Single substitutions in a nanobody against a fungal methyltransferase-domain protein

The target is the methylated-DNA-[protein]-cysteine S-methyltransferase DNA binding domain-containing protein from Pezizomycotina.

Target sequence: MPRTDEAEWWFNAVYEAVREIPPGCVTSYGHIALLLGYPKRPRQVGVCLKHLPAEEGEDFFHSGNVPWQRVVNSKGMVSHRGPGSAERQAEALRAEGVEVQSDSMGEFYVDVARYGWFPDRLPSEVLEEDAEEEEEV

Starting nanobody, numbered sequentially along the chain: ELQLVESGGGLVQAGGSLTVSCAASGFISRRSINHWSRQAPGKERELVATIFFSGLLKYADTVKGRFTISRDNAKNTLYLQMNSLKPEDTAMYYCARTDVGEGGKTYWGQGTQVTVSG

Co-folded model of the target and the binder:
Amino acid sequence: MPRTDEAEWWFNAVYEAVREIPPGCVTSYGHIALLLGYPKRPRQVGVCLKHLPAEEGEDFFHSGNVPWQRVVNSKGMVSHRGPGSAERQAEALRAEGVEVQSDSMGEFYVDVARYGWFPDRLPSEVLEEDAEEEEEV
Amino acid sequence: ELQLVESGGGLVQAGGSLTVSCAASGFISRRSINHWSRQAPGKERELVATIFFSGLLKYADTVKGRFTISRDNAKNTLYLQMNSLKPEDTAMYYCARTDVGEGGKTYWGQGTQVTVSG
């Protein structure tokens, strides 16, 4: 396990937030950062996804249980993270019913107006707040 | 200011069960990671069980199948149910909360002693 300091909690928080994106939807790196309270850290969200371990290891969060494919840039474009990575993301999105367009230059993009997911707060945060409000009533 | 107070520790025979709890008071972040850690004499503190803010649960391999972490959001209380206790579980048990909204700041309780004899 990584250290229990700021870096470890940030990685875990990003993976948790990404797991809350509904299937068939996408959101942006910047929106994940916003939901976590750090709207100026979209690149640091990207770092977490770039280092997401493969499923074969012993890691708690990995490519099999974090829907990394559902995070695109604010214009709906798929990032190039290495050889074949954009193609794999496009394939994963298509497998869950998201249309992914491609051009002759190898760029992939998703219609954010159609598939975008941009809540004000994470679903898990809303459920916790509702429980506290019931206590007050 | 967030304060965490553990209770429920004590002396128990090997094979027995014990529940420790952690009451939180003061400012409470909507997005926190709650966990139990333990520290045996002469050892470094080790993470035992975690509830992530989405409700996911993670356990150290040494306690899987024997320990259960849970929380009661209405009482803002974290629990650790410990079954099939072994002498090597003897430690000071600390609850902790890591506040995602505060740059990953971790708040610790003062701990509760669990001693397994036998």
């Amino acid at each position: 396990m990584p250290r229990t300091d700021e870096a470890e909690w940030w990685f875990n928080a990003v993976y948790e937030a990404v797991r809350e994106i509904p299937p068939g939807c996408v959101t942006s790196y910047g929106h994940i950062a916003l939901l976590l309270g750090y709207p100026k850290r979209p690149r640091q969200v990207g770092v977490c996804l770039k280092h997401l371990p493969a499923e074969e290891g012993e890691d708690f969060f990995h490519s099999g249980n974090v829907p990394w494919q559902r995070v695109v840039n604010s214009k709906g474009m798929v990032s190039h993270r290495g050889p074949g990575s954009a193609e794999r993301q496009a394939e994963a999105l298509r497998a869950e019913g998201v249309e992914v367009q491609s051009d002759s230059m190898g760029e992939f993009y998703v219609d954010v107006a159609r598939y975008g997911w941009f809540p004000d707060r994470l679903p898990s945060e809303v459920l916790e707040e509702d429980a506290e409000e019931e206590e007050e009533v | 200011e967030l304060q965490l107070v553990e209770s429920g520790g004590g002396l128990v025979q090997a094979g027995g069960s014990l529940t420790v709890s952690c009451a939180a008071s003061g400012f409470i972040s909507r997005r926190s990671i709650n966990h139990w850690s333990r520290q045996a004499p002469g050892k470094e503190r080790e993470l035992v069980a975690t509830i992530f803010f989405s409700g996911l649960l993670k356990y150290a391999d040494t306690v899987k199948g024997r320990f259960t972490i849970s929380r009661d959001n209405a009482k803002n209380t974290l629990y650790l149910q410990m079954n099939s206790l072994k002498p090597e579980d003897t430690a000071m048990y600390y609850c902790a909360r890591t506040d995602v909204g505060e740059g990953g700041k971790t708040y610790w309780g003062q701990g509760t002693q669990v001693t397994v004899s036998g």

All structures and effects on binding described here are computed predictions, and none has been measured.

1. The first candidate carries R31A in CDR1, and predicted affinity decreases. In the parent, the best design so far, R31 forms a salt bridge with target E125, hydrogen-bonds to the backbone of target L35 and lies against target L36. Alanine lacks both the reach and the charge for these contacts, which may be why the candidate cannot be placed reliably on the target. R31 stays.

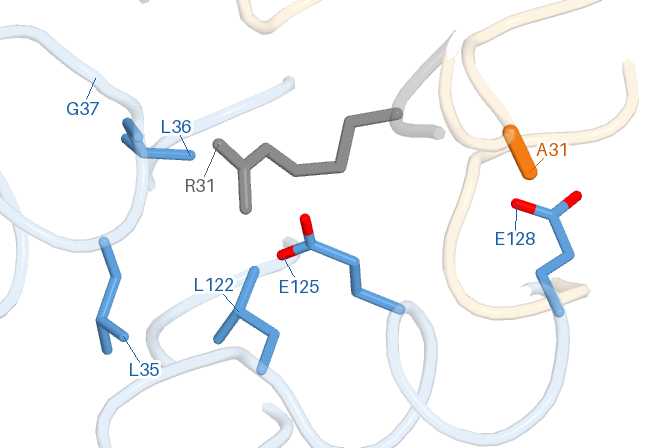
R31A overlaid on the parent's pose near target L35, L36 and E125, with the old side chain gray, the new one orange and target residues blue. Each close-up shows one of several predicted models, with close polar atoms joined by dashes; a bond that most other predictions lack is treated as absent in the text.

2. With G101L in CDR3, predicted affinity rises sharply. The glycine has no consistent contact with the target, and the leucine only grazes target L36 and Y38. Such light contact hardly explains so large a gain, though leucine may shelter this hydrophobic patch or restrain the loop. This candidate becomes the parent.

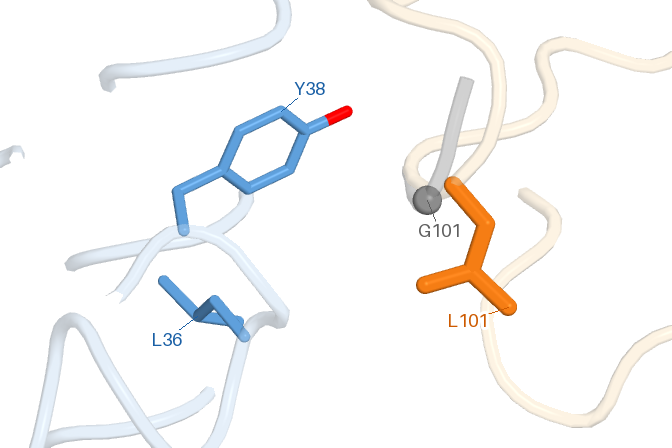
G101L beside target L36 and Y38.

3. The substitution G103V, also in CDR3, is predicted to be strongly deleterious. G103 hydrogen-bonds through its backbone to target Y38, whereas the valine candidate has no dependable binding pose. A side chain that branches next to the backbone may disfavor the loop shape this bond requires. The parent is unchanged.

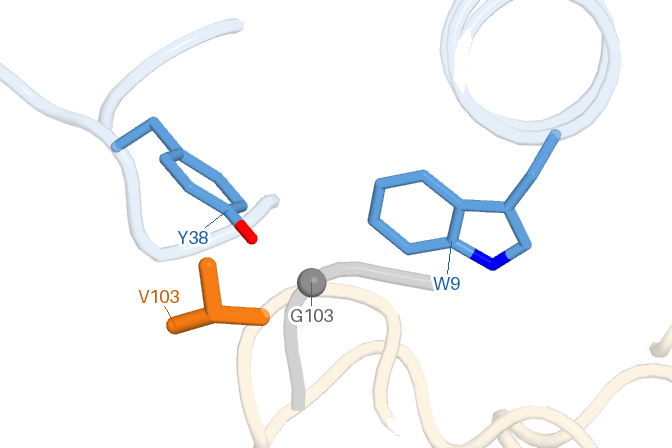
G103V with target W9 and Y38.

4. At the same position, G103D is predicted to be neutral. Aspartate preserves the backbone hydrogen bond to target Y38, so glycine is not essential here. It also adds a salt bridge to target R41, whose value may be offset by the cost of stripping water from the charges. With no clear gain, G103 is retained.

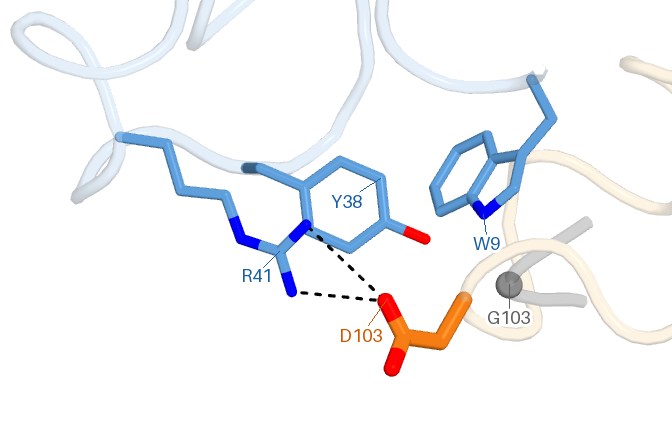
G103D with target W9, Y38 and R41.

5. F53L changes CDR2, and the modelled interface deteriorates severely. The parent's phenyl ring sits among target A13, E16, L36 and L122, while its backbone hydrogen-bonds to E16. The leucine candidate yields no trustworthy pose. Leucine is hydrophobic too, so the size or flat shape of the ring probably matters in this parent, which keeps F53.

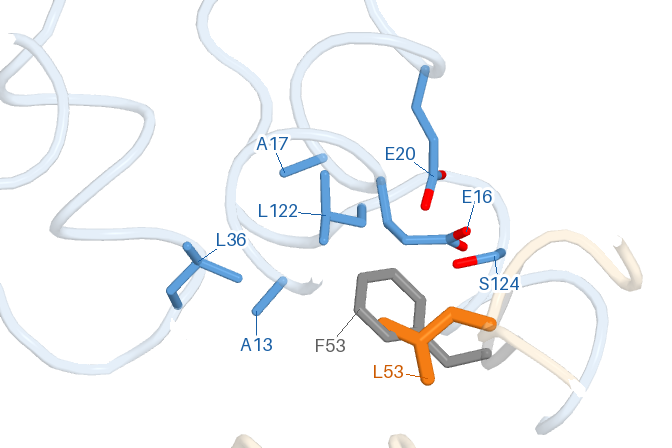
F53L among target A13, E16, L36 and L122.

6. The next candidate has T98W in CDR3, and predicted affinity falls steeply. The small threonine rests against W9 on a target helix. With tryptophan the placement of the nanobody becomes uncertain, plausibly because there is no room for a second indole beside the target's own. The substitution is dropped.

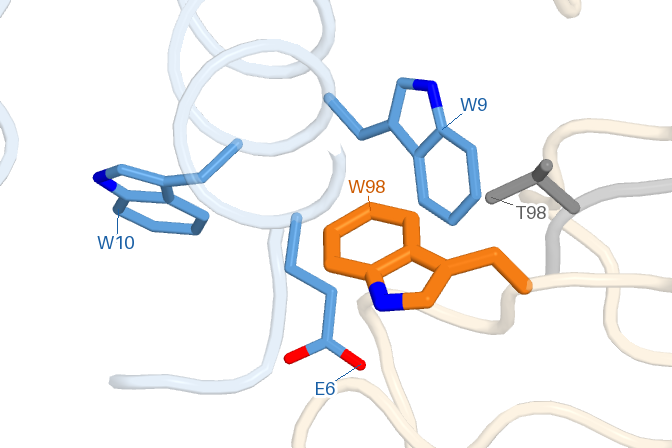
T98W near target E6, W9 and W10.

7. F53W in CDR2 is predicted to be highly deleterious. Tryptophan still meets target A13, E16 and L36 and adds a hydrogen bond to target E20, but it loses the packing against target L122 and the backbone bond to E16. The larger ring may push the backbone out of position. Binder R30 is no longer close to the like-charged target R121, but this evidently does not compensate, and the parent stands.

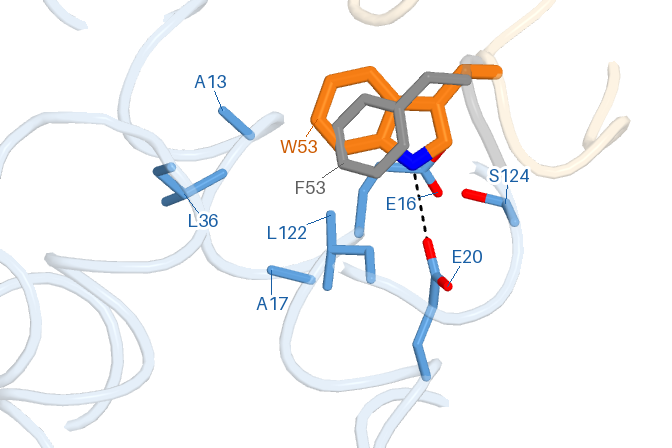
F53W among target A13, E16, E20, L36 and L122.

8. When R31Y is introduced into CDR1, predicted affinity decreases greatly. No reliable pose emerges to replace the one in which arginine pairs with target E125 and bonds to the backbone of target L35. Tyrosine offers bulk and a hydroxyl but no positive charge, suggesting that size alone does not satisfy this acidic site. Arginine is kept.

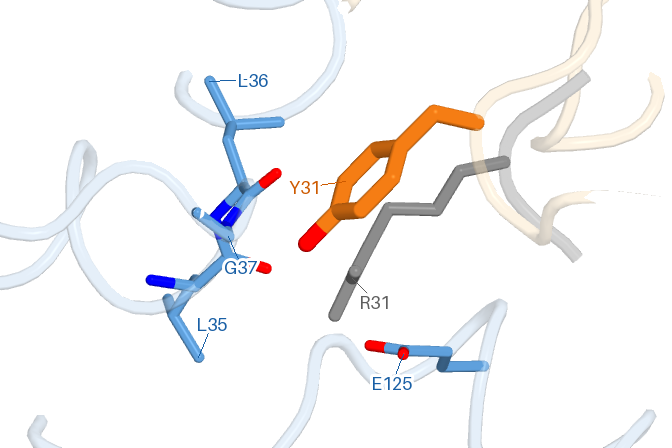
R31Y superimposed on the parent's pose, with target L35, L36, G37 and E125.

9. With S54Y in CDR2, the modelled interface deteriorates badly. S54 hydrogen-bonds to target E16 through both its backbone and its hydroxyl. Tyrosine holds its hydroxyl much farther out, on a ring that probably crowds this close arrangement, and the candidate's binding mode is left unresolved. Serine remains.

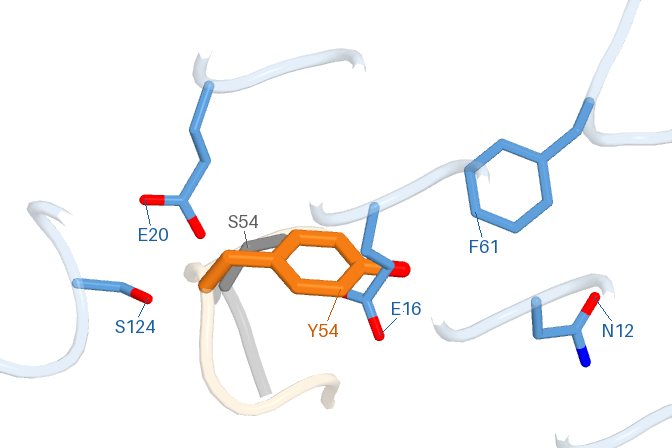
S54Y laid onto the parent's pose near target N12, E16, E20 and F61.

10. The CDR1 substitution I33W is predicted to be beneficial. Isoleucine only brushes target E16, whereas the broad indole lies across W9, N12 and A13 on the target helix. Nearby contacts also rearrange. Binder R31 leaves target L35 and L36, gaining a salt bridge to E20, packing against L122 and a hydrogen bond to S124, while binder F53 loses contact with target A13. Both the added packing and the repositioned arginine may contribute. This candidate is the new parent.

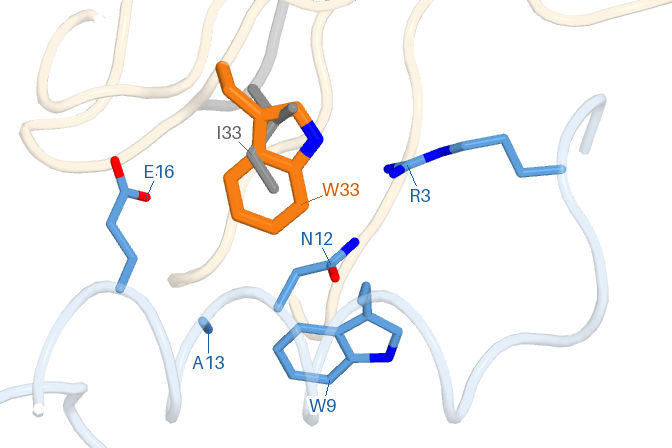
I33W with target W9, N12, A13 and E16.

11. R30N removes a charge from CDR1, and predicted affinity falls. R30 forms a salt bridge with target E125, although it also lies near the positive target R121. Asparagine avoids that repulsion but merely rests against E125. The ion pair seems worth more than the relief, even with a new hydrogen bond from binder W33 to target E16. R30 is retained.

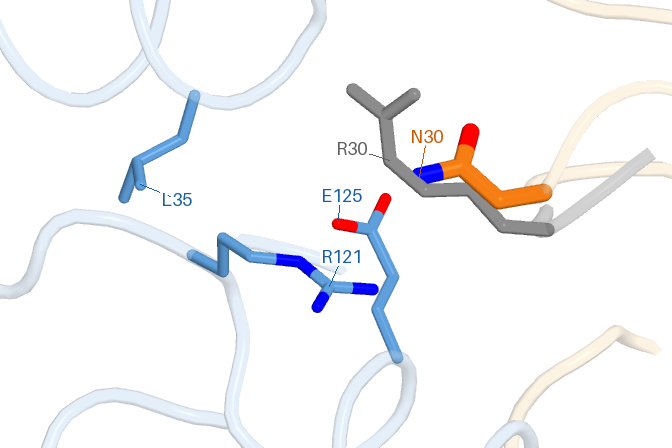
R30N near target L35, R121 and E125.

12. With F53V in CDR2, predicted affinity increases. In the current parent, the ring lies against target S124, E125 and E128, away from its earlier site. Valine gives up that packing but keeps the backbone hydrogen bond to target E16, and binder V100 gains contact with target L36. The contrast with F53L may reflect the different parent: now that W33 is present and binder R31 lies against target L122, a large residue at position 53 appears dispensable. V53 is carried forward.

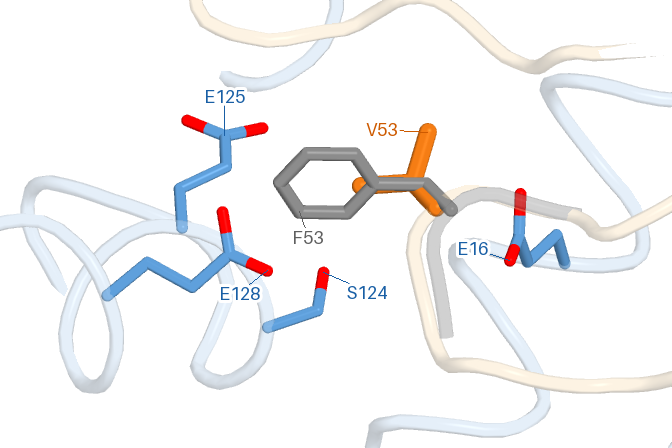
F53V with target E16, S124, E125 and E128.

13. R31W in CDR1 causes a large fall in predicted affinity. R31 now forms salt bridges with target E16, E20 and E125. Tryptophan packs widely in the same site and hydrogen-bonds to target E20 and S124, but the nanobody shifts and its R30 also loses the salt bridge to target E125. Extra packing apparently cannot replace a positive charge among these glutamates, and the parent is kept.

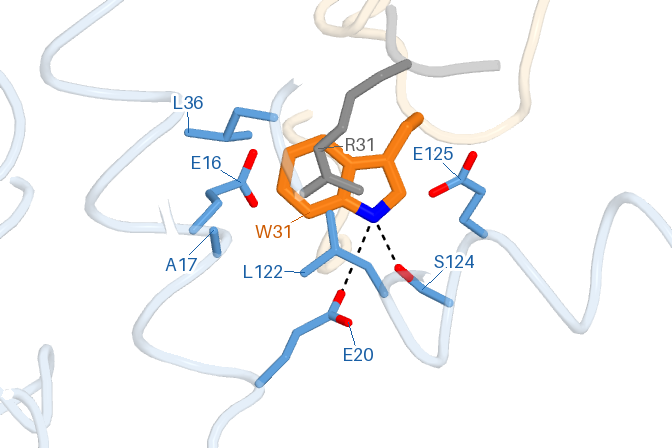
R31W among target E16, E20, L122, S124 and E125.

14. The candidate with W33Y exchanges one aromatic CDR1 residue for another, and the modelled interface deteriorates. Tryptophan covers target W9, N12 and A13, while tyrosine only skims W9 and N12. Binder R31 also loses its salt bridge to target E16, although binder L101 gains a backbone hydrogen bond to target Y38. The smaller ring probably covers too little of the helix, so W33 stays.

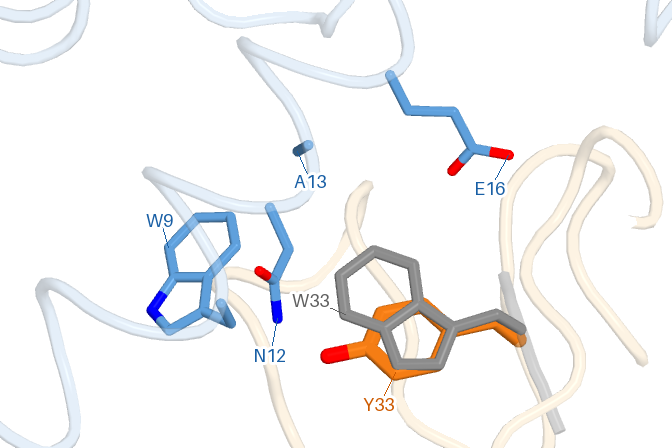
W33Y beside target W9, N12, A13 and E16.

15. S54G in CDR2 is predicted to be deleterious. Serine's hydrogen bonds to target E16 disappear, leaving only faint contact with target E16 and S124. Other contacts change in both directions: binder W33 gains a hydrogen bond to E16, for example, while binder V100 parts from target A13 and L36. Taken with S54Y, this suggests a need for a side chain that is both small and able to hydrogen-bond. The parent keeps S54.

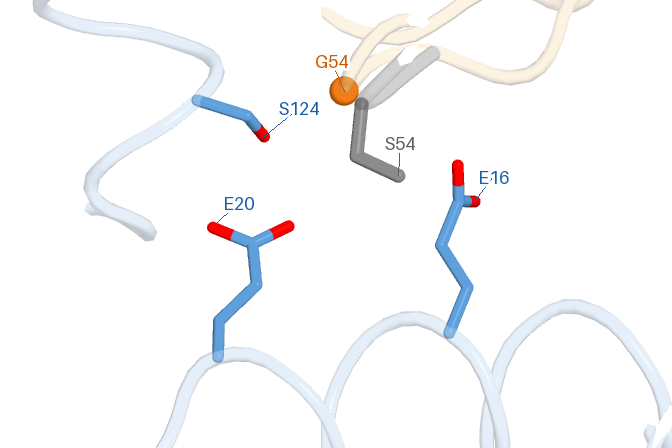
S54G near target E16, E20 and S124.

16. On making L101S in CDR3, predicted affinity decreases. Leucine lightly touches target L36, G37 and Y38, whereas serine just reaches Y38. The nanobody shifts, its R31 loses the salt bridge to target E16, and its V100 leaves target L36. Leucine may therefore help to position other binder residues, and it is retained.

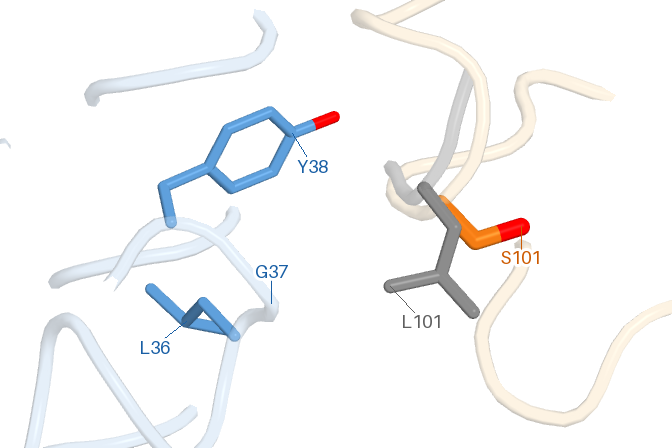
L101S with target L36, G37 and Y38.

17. L101N puts an amide at the same position, and predicted affinity falls sharply. Asparagine makes no lasting target contact, and binder V100 loses its packing against target A13 and L36, though binder W33 gains a hydrogen bond to target E16. Since asparagine is close to leucine in size, hydrophobic character is the likelier requirement. The parent is unchanged.

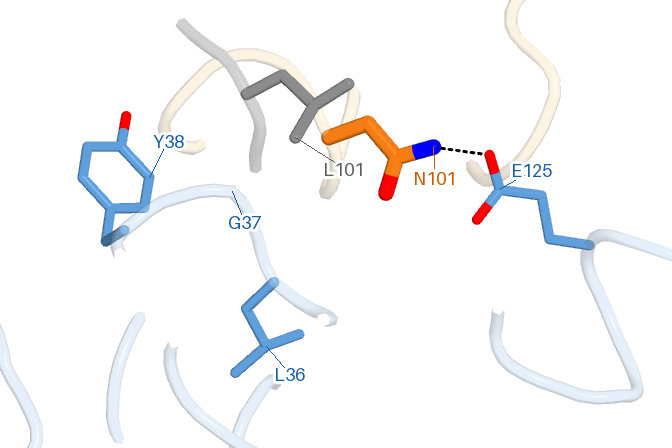
L101N with target L36, G37, Y38 and E125.

18. R31G in CDR1 is predicted to be severely deleterious. Glycine removes the side chain that pairs with target E16, E20 and E125, packs against L122 and bonds to S124, and no convincing pose remains. Added loop flexibility may contribute, but loss of charge is common to every substitution tried here. R31 stays.

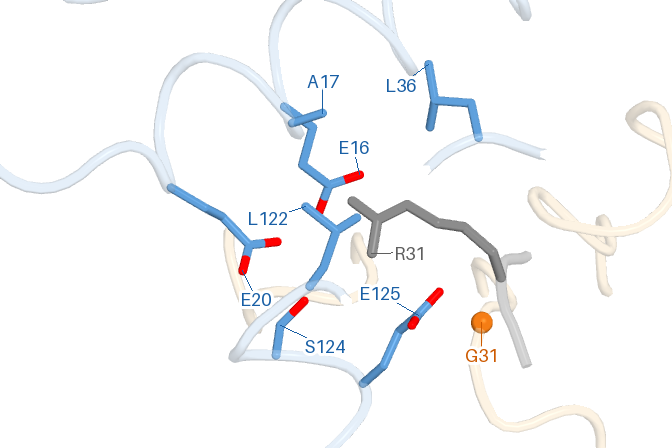
R31G among target E16, E20, L122, S124 and E125.

The best design overall is candidate 12, which combines G101L, I33W and F53V. Its predicted affinity is far higher than that of the starting nanobody, and its interface is modelled with confidence.

Final sequence: ELQLVESGGGLVQAGGSLTVSCAASGFISRRSWNHWSRQAPGKERELVATIFVSGLLKYADTVKGRFTISRDNAKNTLYLQMNSLKPEDTAMYYCARTDVLEGGKTYWGQGTQVTVSG

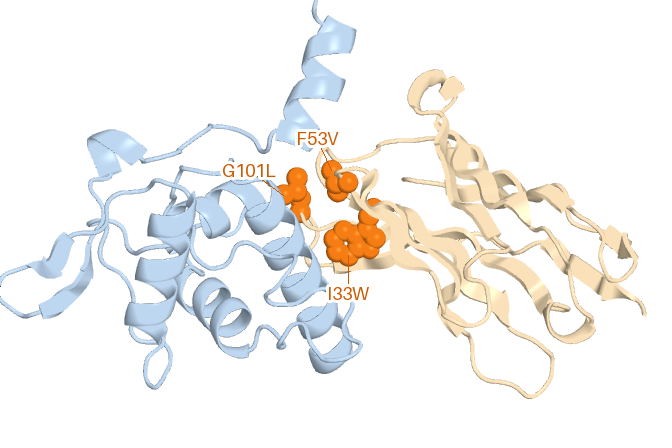
The final complex, with the target pale blue, the nanobody pale orange and the side chains changed by I33W, F53V and G101L as orange spheres.

Against this target, the predictions favor a binder that brings positive charge to the acidic cluster of E16, E20 and E125. Binder R31 pairs with all of these, and R30 reinforces the link to E125. In CDR2, they favor a small hydrogen-bonding serine at position 54 and, once W33 is present, a compact valine at 53, both with backbones bonded to target E16. Binder F52, L56 and K58 cover the target loop around F60, though no alternatives to them are tested.

The favored nonpolar residues are a broad tryptophan at binder position 33, lying across target W9, N12 and A13, and a leucine at 101, next to the V100 that packs against target W9, A13 and L36. At binder position 103, either glycine or aspartate preserves the backbone bond to target Y38.

The predictions disfavor removing either CDR1 arginine, placing bulky aromatics at binder positions 54 or 98, reducing 54 to glycine, shrinking 33, making 101 polar or putting valine at 103. New contacts are not expected to help when they come at the cost of the central salt bridges or the hydrogen bonds to target E16.